# Minibinder design review: a Deinococcus response regulator

The target was a two-component system response regulator from Deinococcus.

Target sequence: MSTRSLPVLLAEDNEGYSYLTRRLLERINPAFDVQVARDGQEALSAVREHPPRLMLLDLVMPSLSGLELLRHLKSDPSTSAMPIIVLTGHDDDHNVRGAYQQYANAVLIKPDTPERLQAALSALNAFWFHHVLFAPDRPPSSELS

Starting binder sequence: PSPKERREILEVYEEIARLYPEEIKHLNPERLMELVVRMYRFKKNNIFPTRQDVIDFIKRLAQ

Co-folded model of the target and the binder:
């Protein structure tokens, strides 16, 4: 059973965090084709050139105008249907409220350990991609993970 | 699951039943449990989807 490439865009300007997140995503689902954008212009170019099935958008890093990028993508009919999961800091009510006001699909409180990050990314994969990835033409009963 | 996890899962079920009563009435018990487990994993991992995205997921489970 071969899998197809699932393009995922990670908008994150911290190189260490982006490397870890990409590695974890690829381990969780080898079909993921993870691209990293380190600023809003890179993110816009990436979305237009290779539309992702899902975008992770880190609002914690101030070098990204994350809420403006979110607003732009959700106001444009060509990108508004793309799921955008925003990552934000603990107790960051401004960014949480802004993300929902600009129609983010979900907010993830940014995990503070690699193990918690892996668990969160696994949950995102199961929610948005389980139907596609774990529905070969007659799987028995292992689809719940 | 531990007794604590079972209690937490029941709380998630009760919340889902309160928030999405019309949407879940079309789910068989297996699909409803699938929804509950996935929402429990979201809660445990501080992932907060919008109402519309949960509704969309429920619709996919019903198909």
């Amino acid at each position: 059973m071969s899998t197809r490439s699932l393009p995922v865009l990670l908008a994150e300007d911290n190189e260490g965090y982006s490397y870890l997140t990409r590695r974890l995503l690829e381990r969780i689902n080898p079909a993921f084709d993870v691209q990293v954008a380190r600023d809003g212009q890179e993110a816009l170019s990436a979305v237009r050139e290779h539309p992702p099935r899902l975008m992770l958008l880190d609002l914690v890093m101030p070098s990204l105008s994350g809420l403006e990028l979110l607003r732009h993508l959700k106001s444009d009919p060509s990108t508004s249907a793309m799921p955008i999961i925003v990552l934000t800091g603990h107790d960051d009510d401004h960014n949480v409220r802004g993300a929902y006001q600009q129609y983010a699909n979900a907010v993830l409180i940014k995990p503070d350990t690699p193990e918690r990050l892996q668990a969160a990314l696994s949950a995102l994969n199961a929610f948005w991609f389980h139907h596609v990835l774990f529905a070969p033409d007659r799987p028995p009963s292992s689809e719940l993970s | 699951p531990s007794p604590k996890e079972r209690r937490e899962i029941l709380e998630v079920y009760e919340e889902i039943a309160r928030l999405y009563p019309e949407e879940i009435k079309h789910l068989n018990p297996e699909r409803l449990m699938e929804l509950v487990v996935r929402m429990y994993r979201f809660k445990k991992n501080n992932i907060f989807p919008t109402r519309q995205d949960v509704i969309d997921f429920i619709k996919r489970l019903a198909q």

All structures and effects on binding were computed predictions, not measurements.

Round 1. The binder with Phe42 to Met, Ile47 to Gly and Val54 to Met was predicted to underperform the starting design, which remained the incumbent. Phe42 had rested against target Ala123, Leu124, Phe127 and Trp128, and Ile47 against target Leu108, Ala120 and Leu124, while Val54 had only grazed the surface. The variant could not be placed reliably. Thinning this hydrophobic cluster was a plausible cause, although no replacement was tested alone.

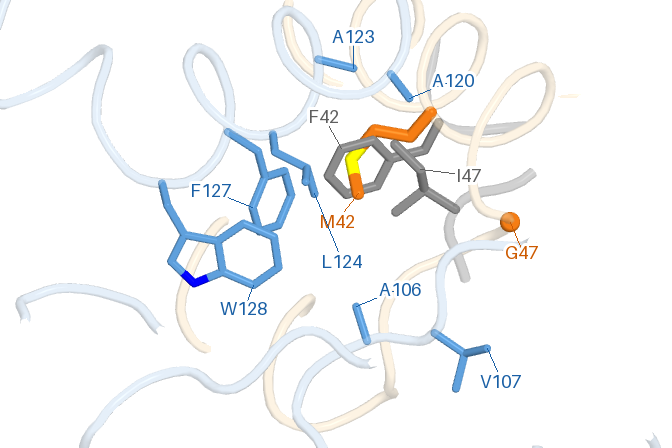
Ile47 to Gly and Phe42 to Met laid onto the earlier pose, with old side chains in gray, new ones in orange and target residues, including Ala120, Leu124 and Phe127, in blue. Dashes in these pictures mark polar contacts in a single prediction; the text follows the consensus of the predictions, so the two can differ.

Round 2. The Arg60 to Leu replacement left predicted affinity about the same and was not kept. Arginine had just brushed target Phe127, whereas leucine lay against target His131. The binder also shifted, and its Arg38 met target Phe127. These new contacts brought no evident net benefit.

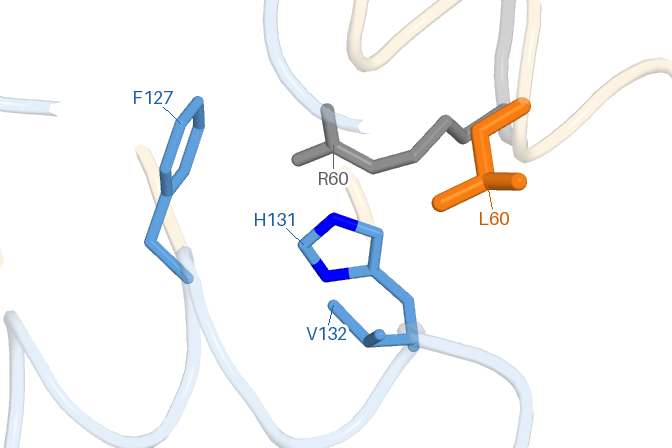
Arg60 to Leu, beside target Phe127, His131 and Val132.

Round 3. The effect of Glu34 to Phe, Phe42 to Met and Pro49 to Tyr was to reduce modelled target engagement, so the incumbent stood. Glu34 had made no consistent contact, Pro49 had lightly touched target Asn105 and Ala106, and the variant had no dependable bound arrangement. Losing the ring at position 42, or the backbone restraint of proline in the binder's strand, could have been responsible.

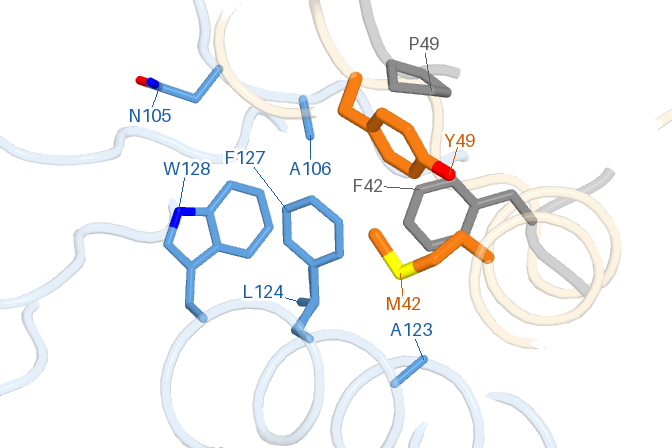
Phe42 to Met and Pro49 to Tyr, with target Asn105, Ala106, Leu124 and Phe127.

Round 4. With Phe42 to Met and Asn45 to Gln, predicted binding moved downward, and both were dropped. Asn45 had sat against target Ala119 and Ala120, but the positions of the new side chains were uncertain. Every variant containing Met42 had now fallen short, suggesting that a flexible chain was a poor substitute for the flat ring, though the longer glutamine may also have contributed.

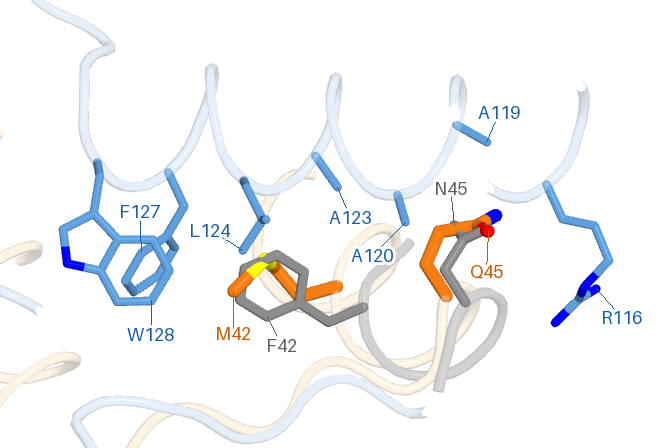
Phe42 to Met and Asn45 to Gln, with target Ala119, Ala120, Ala123 and Phe127.

Round 5. Next came Phe42 to Trp and Phe48 to Tyr. Relative to the incumbent, computed affinity was lowered, and neither was kept. The backbone of Phe48 had hydrogen-bonded to target Tyr100 and to the backbone of target Val107; the variant gave no trustworthy pose for comparison. Tyrosine could in principle make the same bonds, so crowding by the larger tryptophan was a reasonable but unproven explanation.

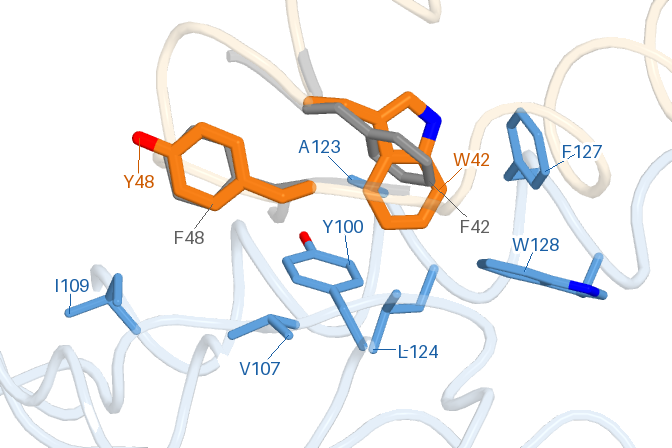
Phe42 to Trp and Phe48 to Tyr laid onto the earlier pose, with target Tyr100, Val107, Leu124 and Trp128.

Round 6. The binder carrying Asp53 to Asn matched the incumbent in predicted binding and was not adopted. Aspartate had hydrogen-bonded to target Asn105 and nestled against it and target Trp128. Asparagine kept the Asn105 interactions and added a bond to its backbone, but lost the tryptophan contact. The negative charge therefore appeared dispensable when a similarly sized polar group remained.

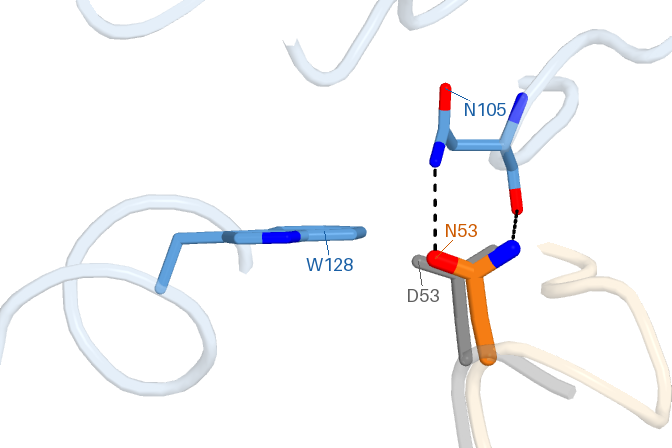
Asp53 to Asn, beside target Asn105 and Trp128.

Round 7. The binder with Pro49 to His, Asp53 to Leu and Arg60 to Leu was expected to bind less well than the incumbent and was set aside. Its placement on the target was unresolved. Leu60 had been tolerated alone, which directed suspicion to the other replacements: leucine at position 53 could not offer a side-chain hydrogen bond to target Asn105, and histidine removed the strand's proline.

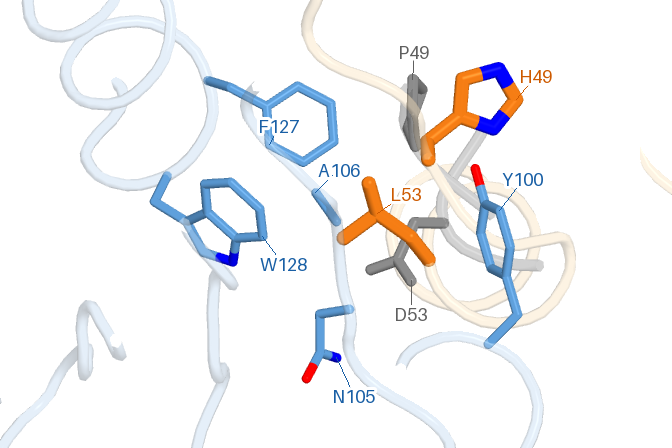
Asp53 to Leu and Pro49 to His, with target Tyr100, Asn105, Ala106 and Trp128.

Round 8. The Asn46 to Leu and Phe57 to Tyr replacements boosted predicted affinity, and this variant became the incumbent. Position 46 kept its backbone hydrogen bond and its packing with target Ile109, while position 57 stayed against target Phe127. Leucine may have made a better nonpolar neighbour for isoleucine. However, the pose also shifted, and the unchanged partners did not reveal which replacement mattered.

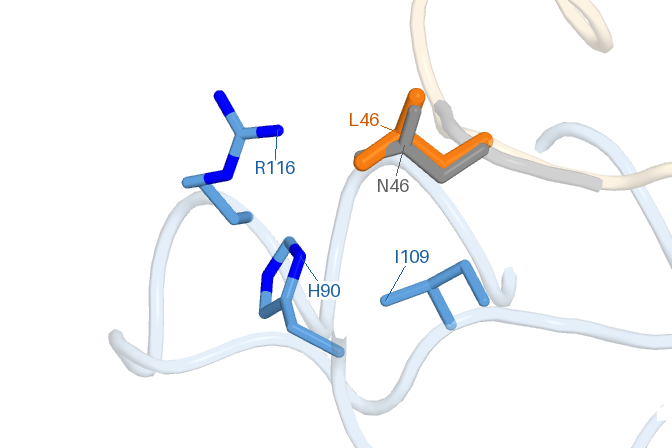
Asn46 to Leu, with target His90, Ile109 and Arg116.

Round 9. Glu30 to Phe and Arg38 to Gln greatly improved modelled target engagement, and both were carried forward. Position 30 made no lasting target contact before or after. Arg38 had leaned on target Ala126 and bonded to its backbone; glutamine instead bonded to the backbone of target Ala123 and lay against target Phe127. Binder Glu34 also gained a hydrogen bond to target His131, and binder Arg41 gained contact with target Ala123. A shorter, neutral residue may have let the helices fit together better, though an indirect contribution from Phe30 could not be excluded.

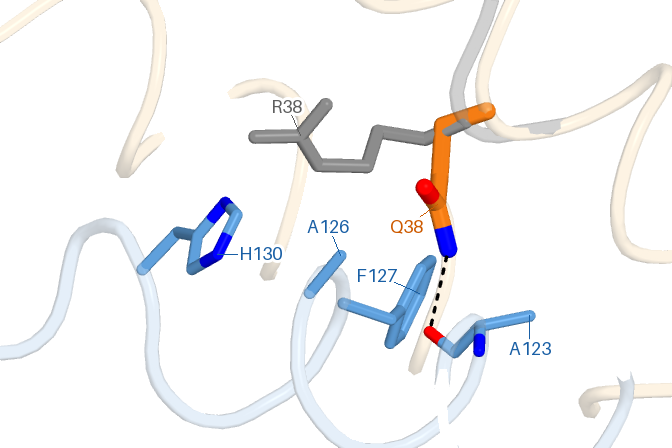
Arg38 to Gln, with target Ala123, Ala126, Phe127 and His130.

Round 10. With Phe48 to Ser and Tyr57 to Arg, predicted binding showed no clear movement, and the incumbent stayed. Serine preserved the backbone hydrogen bonds to target Tyr100 and Val107, suggesting that they needed no ring. Arg57 remained against target Phe127 and bonded to the target backbone at Ala126, Phe127 and His130. Meanwhile, binder Gln38 lost its bond to target Ala123, so gains and losses may have cancelled.

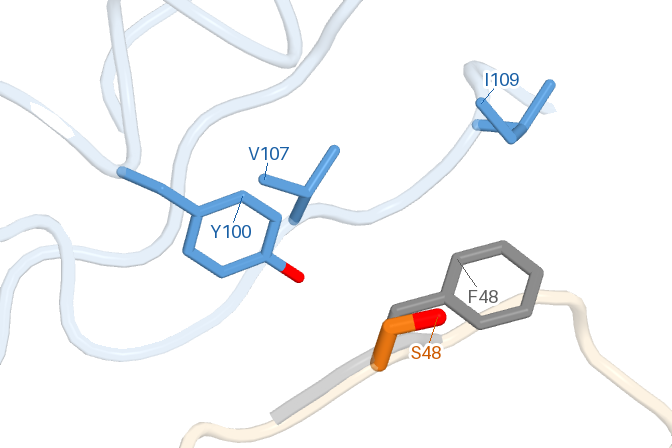
Phe48 to Ser, with target Tyr100, Val107 and Ile109.

Round 11. This round paired Phe42 to Gln with Thr50 to His. Computed affinity was sharply lowered, and both were discarded. Thr50 had touched target Tyr100 and Asn105 and shared a backbone hydrogen bond with the latter. No reliable complex emerged for the variant. Either a polar amide in the hydrophobic site of Phe42 or a bulky ring at position 50 could have accounted for the decline.

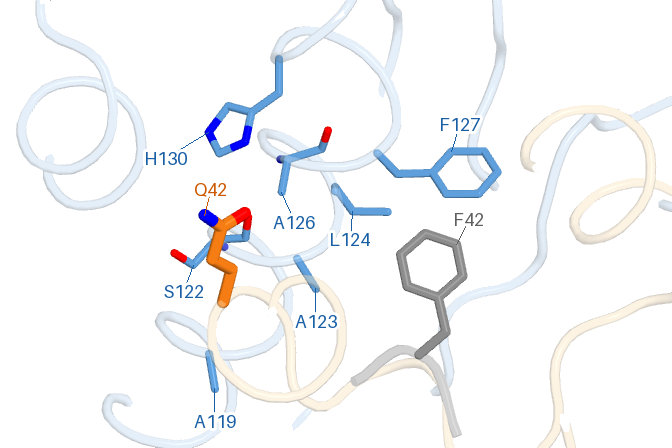
Phe42 to Gln laid onto the earlier pose, with target Ala123, Leu124 and Phe127.

Round 12. The binder carrying only Thr50 to Ile fell far below the incumbent in predicted binding and was rejected. Where threonine had fitted beside target Tyr100 and Asn105, isoleucine left the binder without a well-defined pose. Both residues branch near the backbone, but isoleucine is larger and lacks the hydroxyl, so this round alone could not separate added bulk from lost polarity.

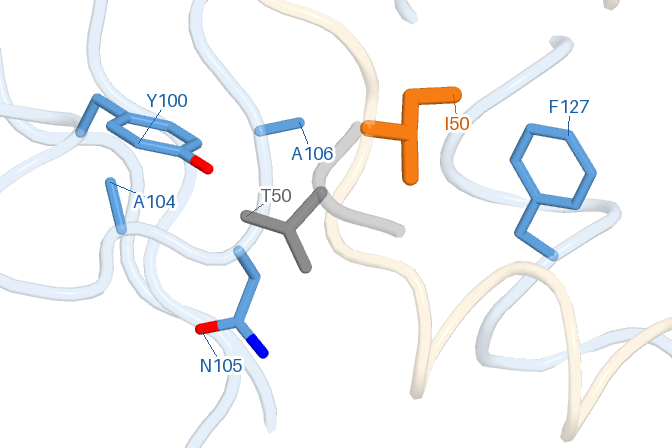
Thr50 to Ile, with target Tyr100, Ala104, Asn105 and Ala106.

Round 13. The binder with Thr50 to Ala was predicted to outbind the incumbent and took its place. Alanine retained the backbone hydrogen bond and close contact with target Asn105 while giving up contact with target Tyr100. The hydroxyl was evidently unnecessary. Together with the isoleucine result, this pointed to size: a small side chain probably let the binder's loop settle more comfortably against the target backbone.

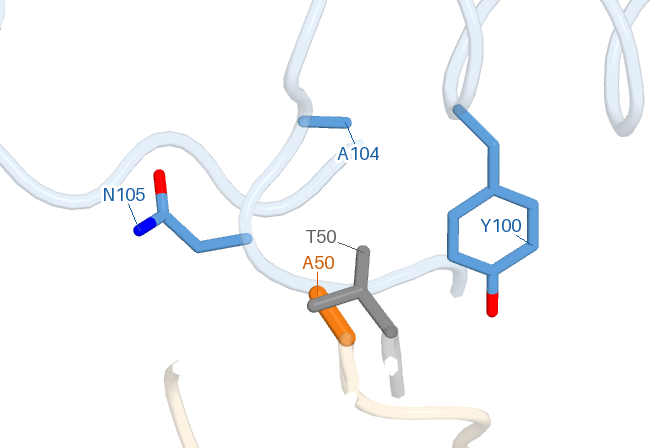
Thr50 to Ala, with target Tyr100, Ala104 and Asn105.

Round 14. The Met39 to Tyr replacement severely compromised predicted affinity and was not kept. Methionine had pressed against target Phe127, which tyrosine only skimmed. The pose moved, and binder Arg41 lost a hydrogen bond to target Ser122. The rigid ring probably could not occupy the space that flexible methionine had filled, disturbing the helix beyond the replaced position.

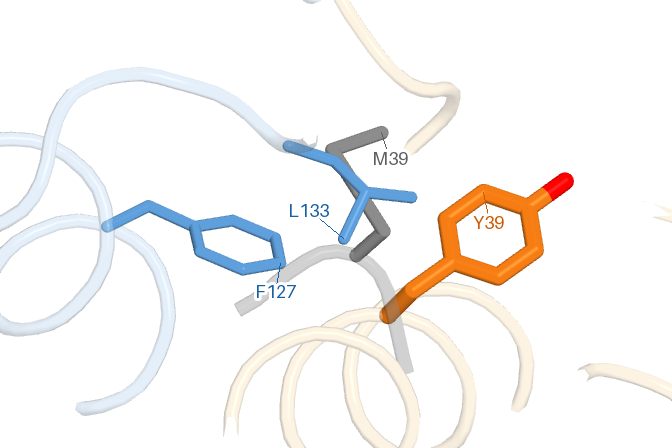
Met39 to Tyr, with target Phe127 and Leu133.

Round 15. Phe48 to Tyr left modelled target engagement comparable to that of the incumbent, which was retained. Tyrosine kept the backbone pairing with target Val107 but lost the bond to target Tyr100 and the contact with target Ile109, so those interactions seemed less important. This tolerance also supported the suspicion of Trp42 in round 5, although the surrounding design had since changed.

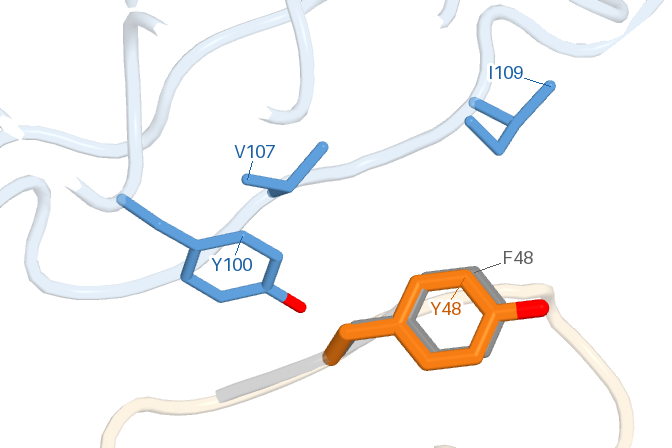
Phe48 to Tyr, with target Tyr100, Val107 and Ile109.

Round 16. With Gln38 to Thr, Arg41 to Leu and Ala50 to Ile, predicted binding moved steeply downward, and none was kept. Gln38 had hydrogen-bonded to target Ala123, Arg41 to target Ser122 and Ala50 to target Asn105; the variant's contacts could not be assigned with confidence. Ile50 had already been damaging alone and might have sufficed here, leaving the other replacements unjudged.

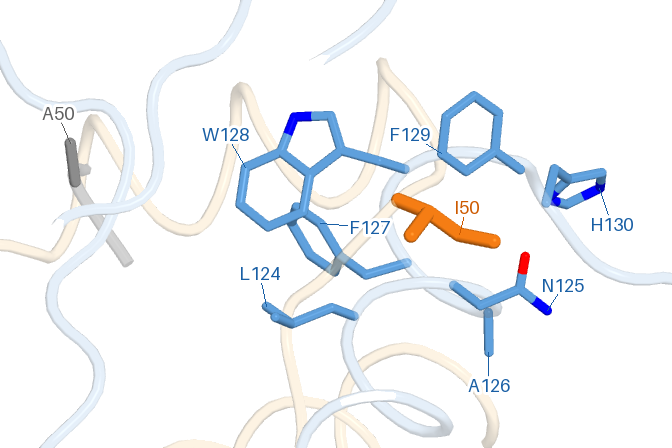
Ala50 to Ile laid onto the earlier pose, with target Leu124, Phe127 and Trp128.

Round 17. Phe48 to His was tried with Leu61 to Phe. Expected affinity was much lower than that of the incumbent, which stayed. Histidine preserved the backbone bonds to target Tyr100 and Val107 but lost contact with target Ile109. Phe61 reached target His130, where leucine had had no regular partner. The contacts did not explain so large a fall. Earlier tolerance at position 48 cast some suspicion on Phe61, but neither replacement was isolated.

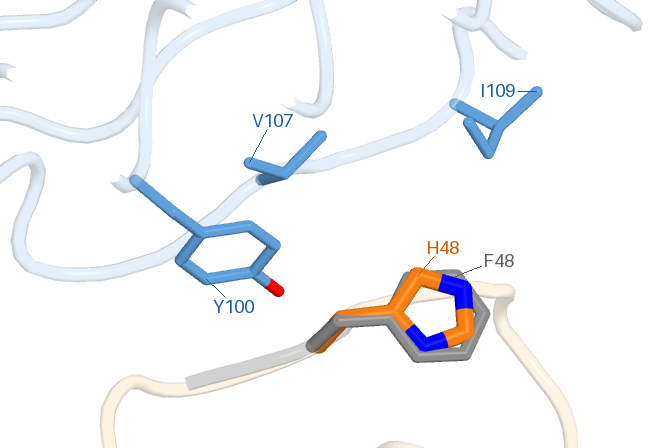
Phe48 to His, with target Tyr100, Val107 and Ile109.

Round 18. The binder carrying Phe30 to His, Arg31 to Gln and Gln38 to Met outperformed the incumbent in predicted binding and replaced it. Position 30 lost a glancing contact with target Leu144, and position 31 had no stable partner in either form. Methionine gave up glutamine's hydrogen bond to the target backbone and spread across target Ala123, Ala126 and Phe127, while binder Ile47 lost contact with target Leu108. Better coverage of that nonpolar patch was a plausible explanation, though the result belonged to the replacements jointly.

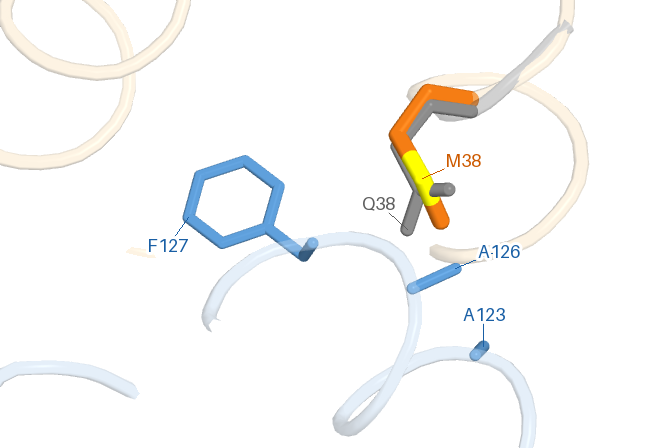
Gln38 to Met, with target Ala123, Ala126 and Phe127.

The design from round 18 was the best overall and was predicted to bind far better than the start. Its net replacements were Glu30 to His, Arg31 to Gln, Arg38 to Met, Asn46 to Leu, Thr50 to Ala and Phe57 to Tyr.

Final binder sequence: PSPKERREILEVYEEIARLYPEEIKHLNPHQLMELVVMMYRFKKNLIFPARQDVIDYIKRLAQ

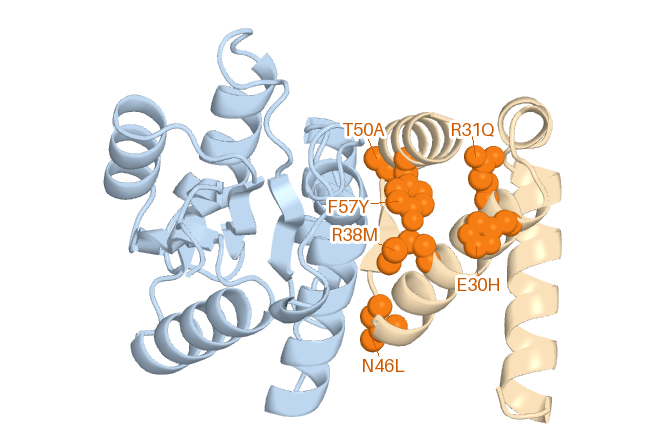
The whole final complex, with the target in pale blue, the binder in pale orange and side chains that differ from the start as orange spheres.

The predictions favored largely nonpolar coverage of the target helix around Ala120, Ala123, Leu124 and Phe127. Binder Met38, Met39, Phe42 and Tyr57 gathered around target Phe127, while binder Ile47 covered target Ala120 and Leu124, and binder Asn45 met target Ala119 and Ala120. Position 38 fared best in designs with an uncharged, flexible residue. Polar groups completed the site: binder Arg41 bonded to target Ser122, binder Asp53 to target Asn105, and binder Arg60 to the backbone of target Phe127. In the starting design, asparagine served about equally at position 53, as did leucine at position 60.

The predictions also favored backbone pairing of binder positions 46, 48 and 50 with target Ile109, Val107 and Asn105, respectively. Leucine suited position 46, and position 48 accepted phenylalanine, tyrosine or, alongside Arg57, serine. Position 50 showed the clearest preference, for a side chain as small as alanine.

The best-supported replacements to avoid were isoleucine at binder position 50 and tyrosine at position 39. The pairing of His48 with Phe61 was also strongly disfavored. Every variant that replaced binder Phe42 lost predicted affinity, and although each carried other changes, keeping that phenylalanine remained the safest choice.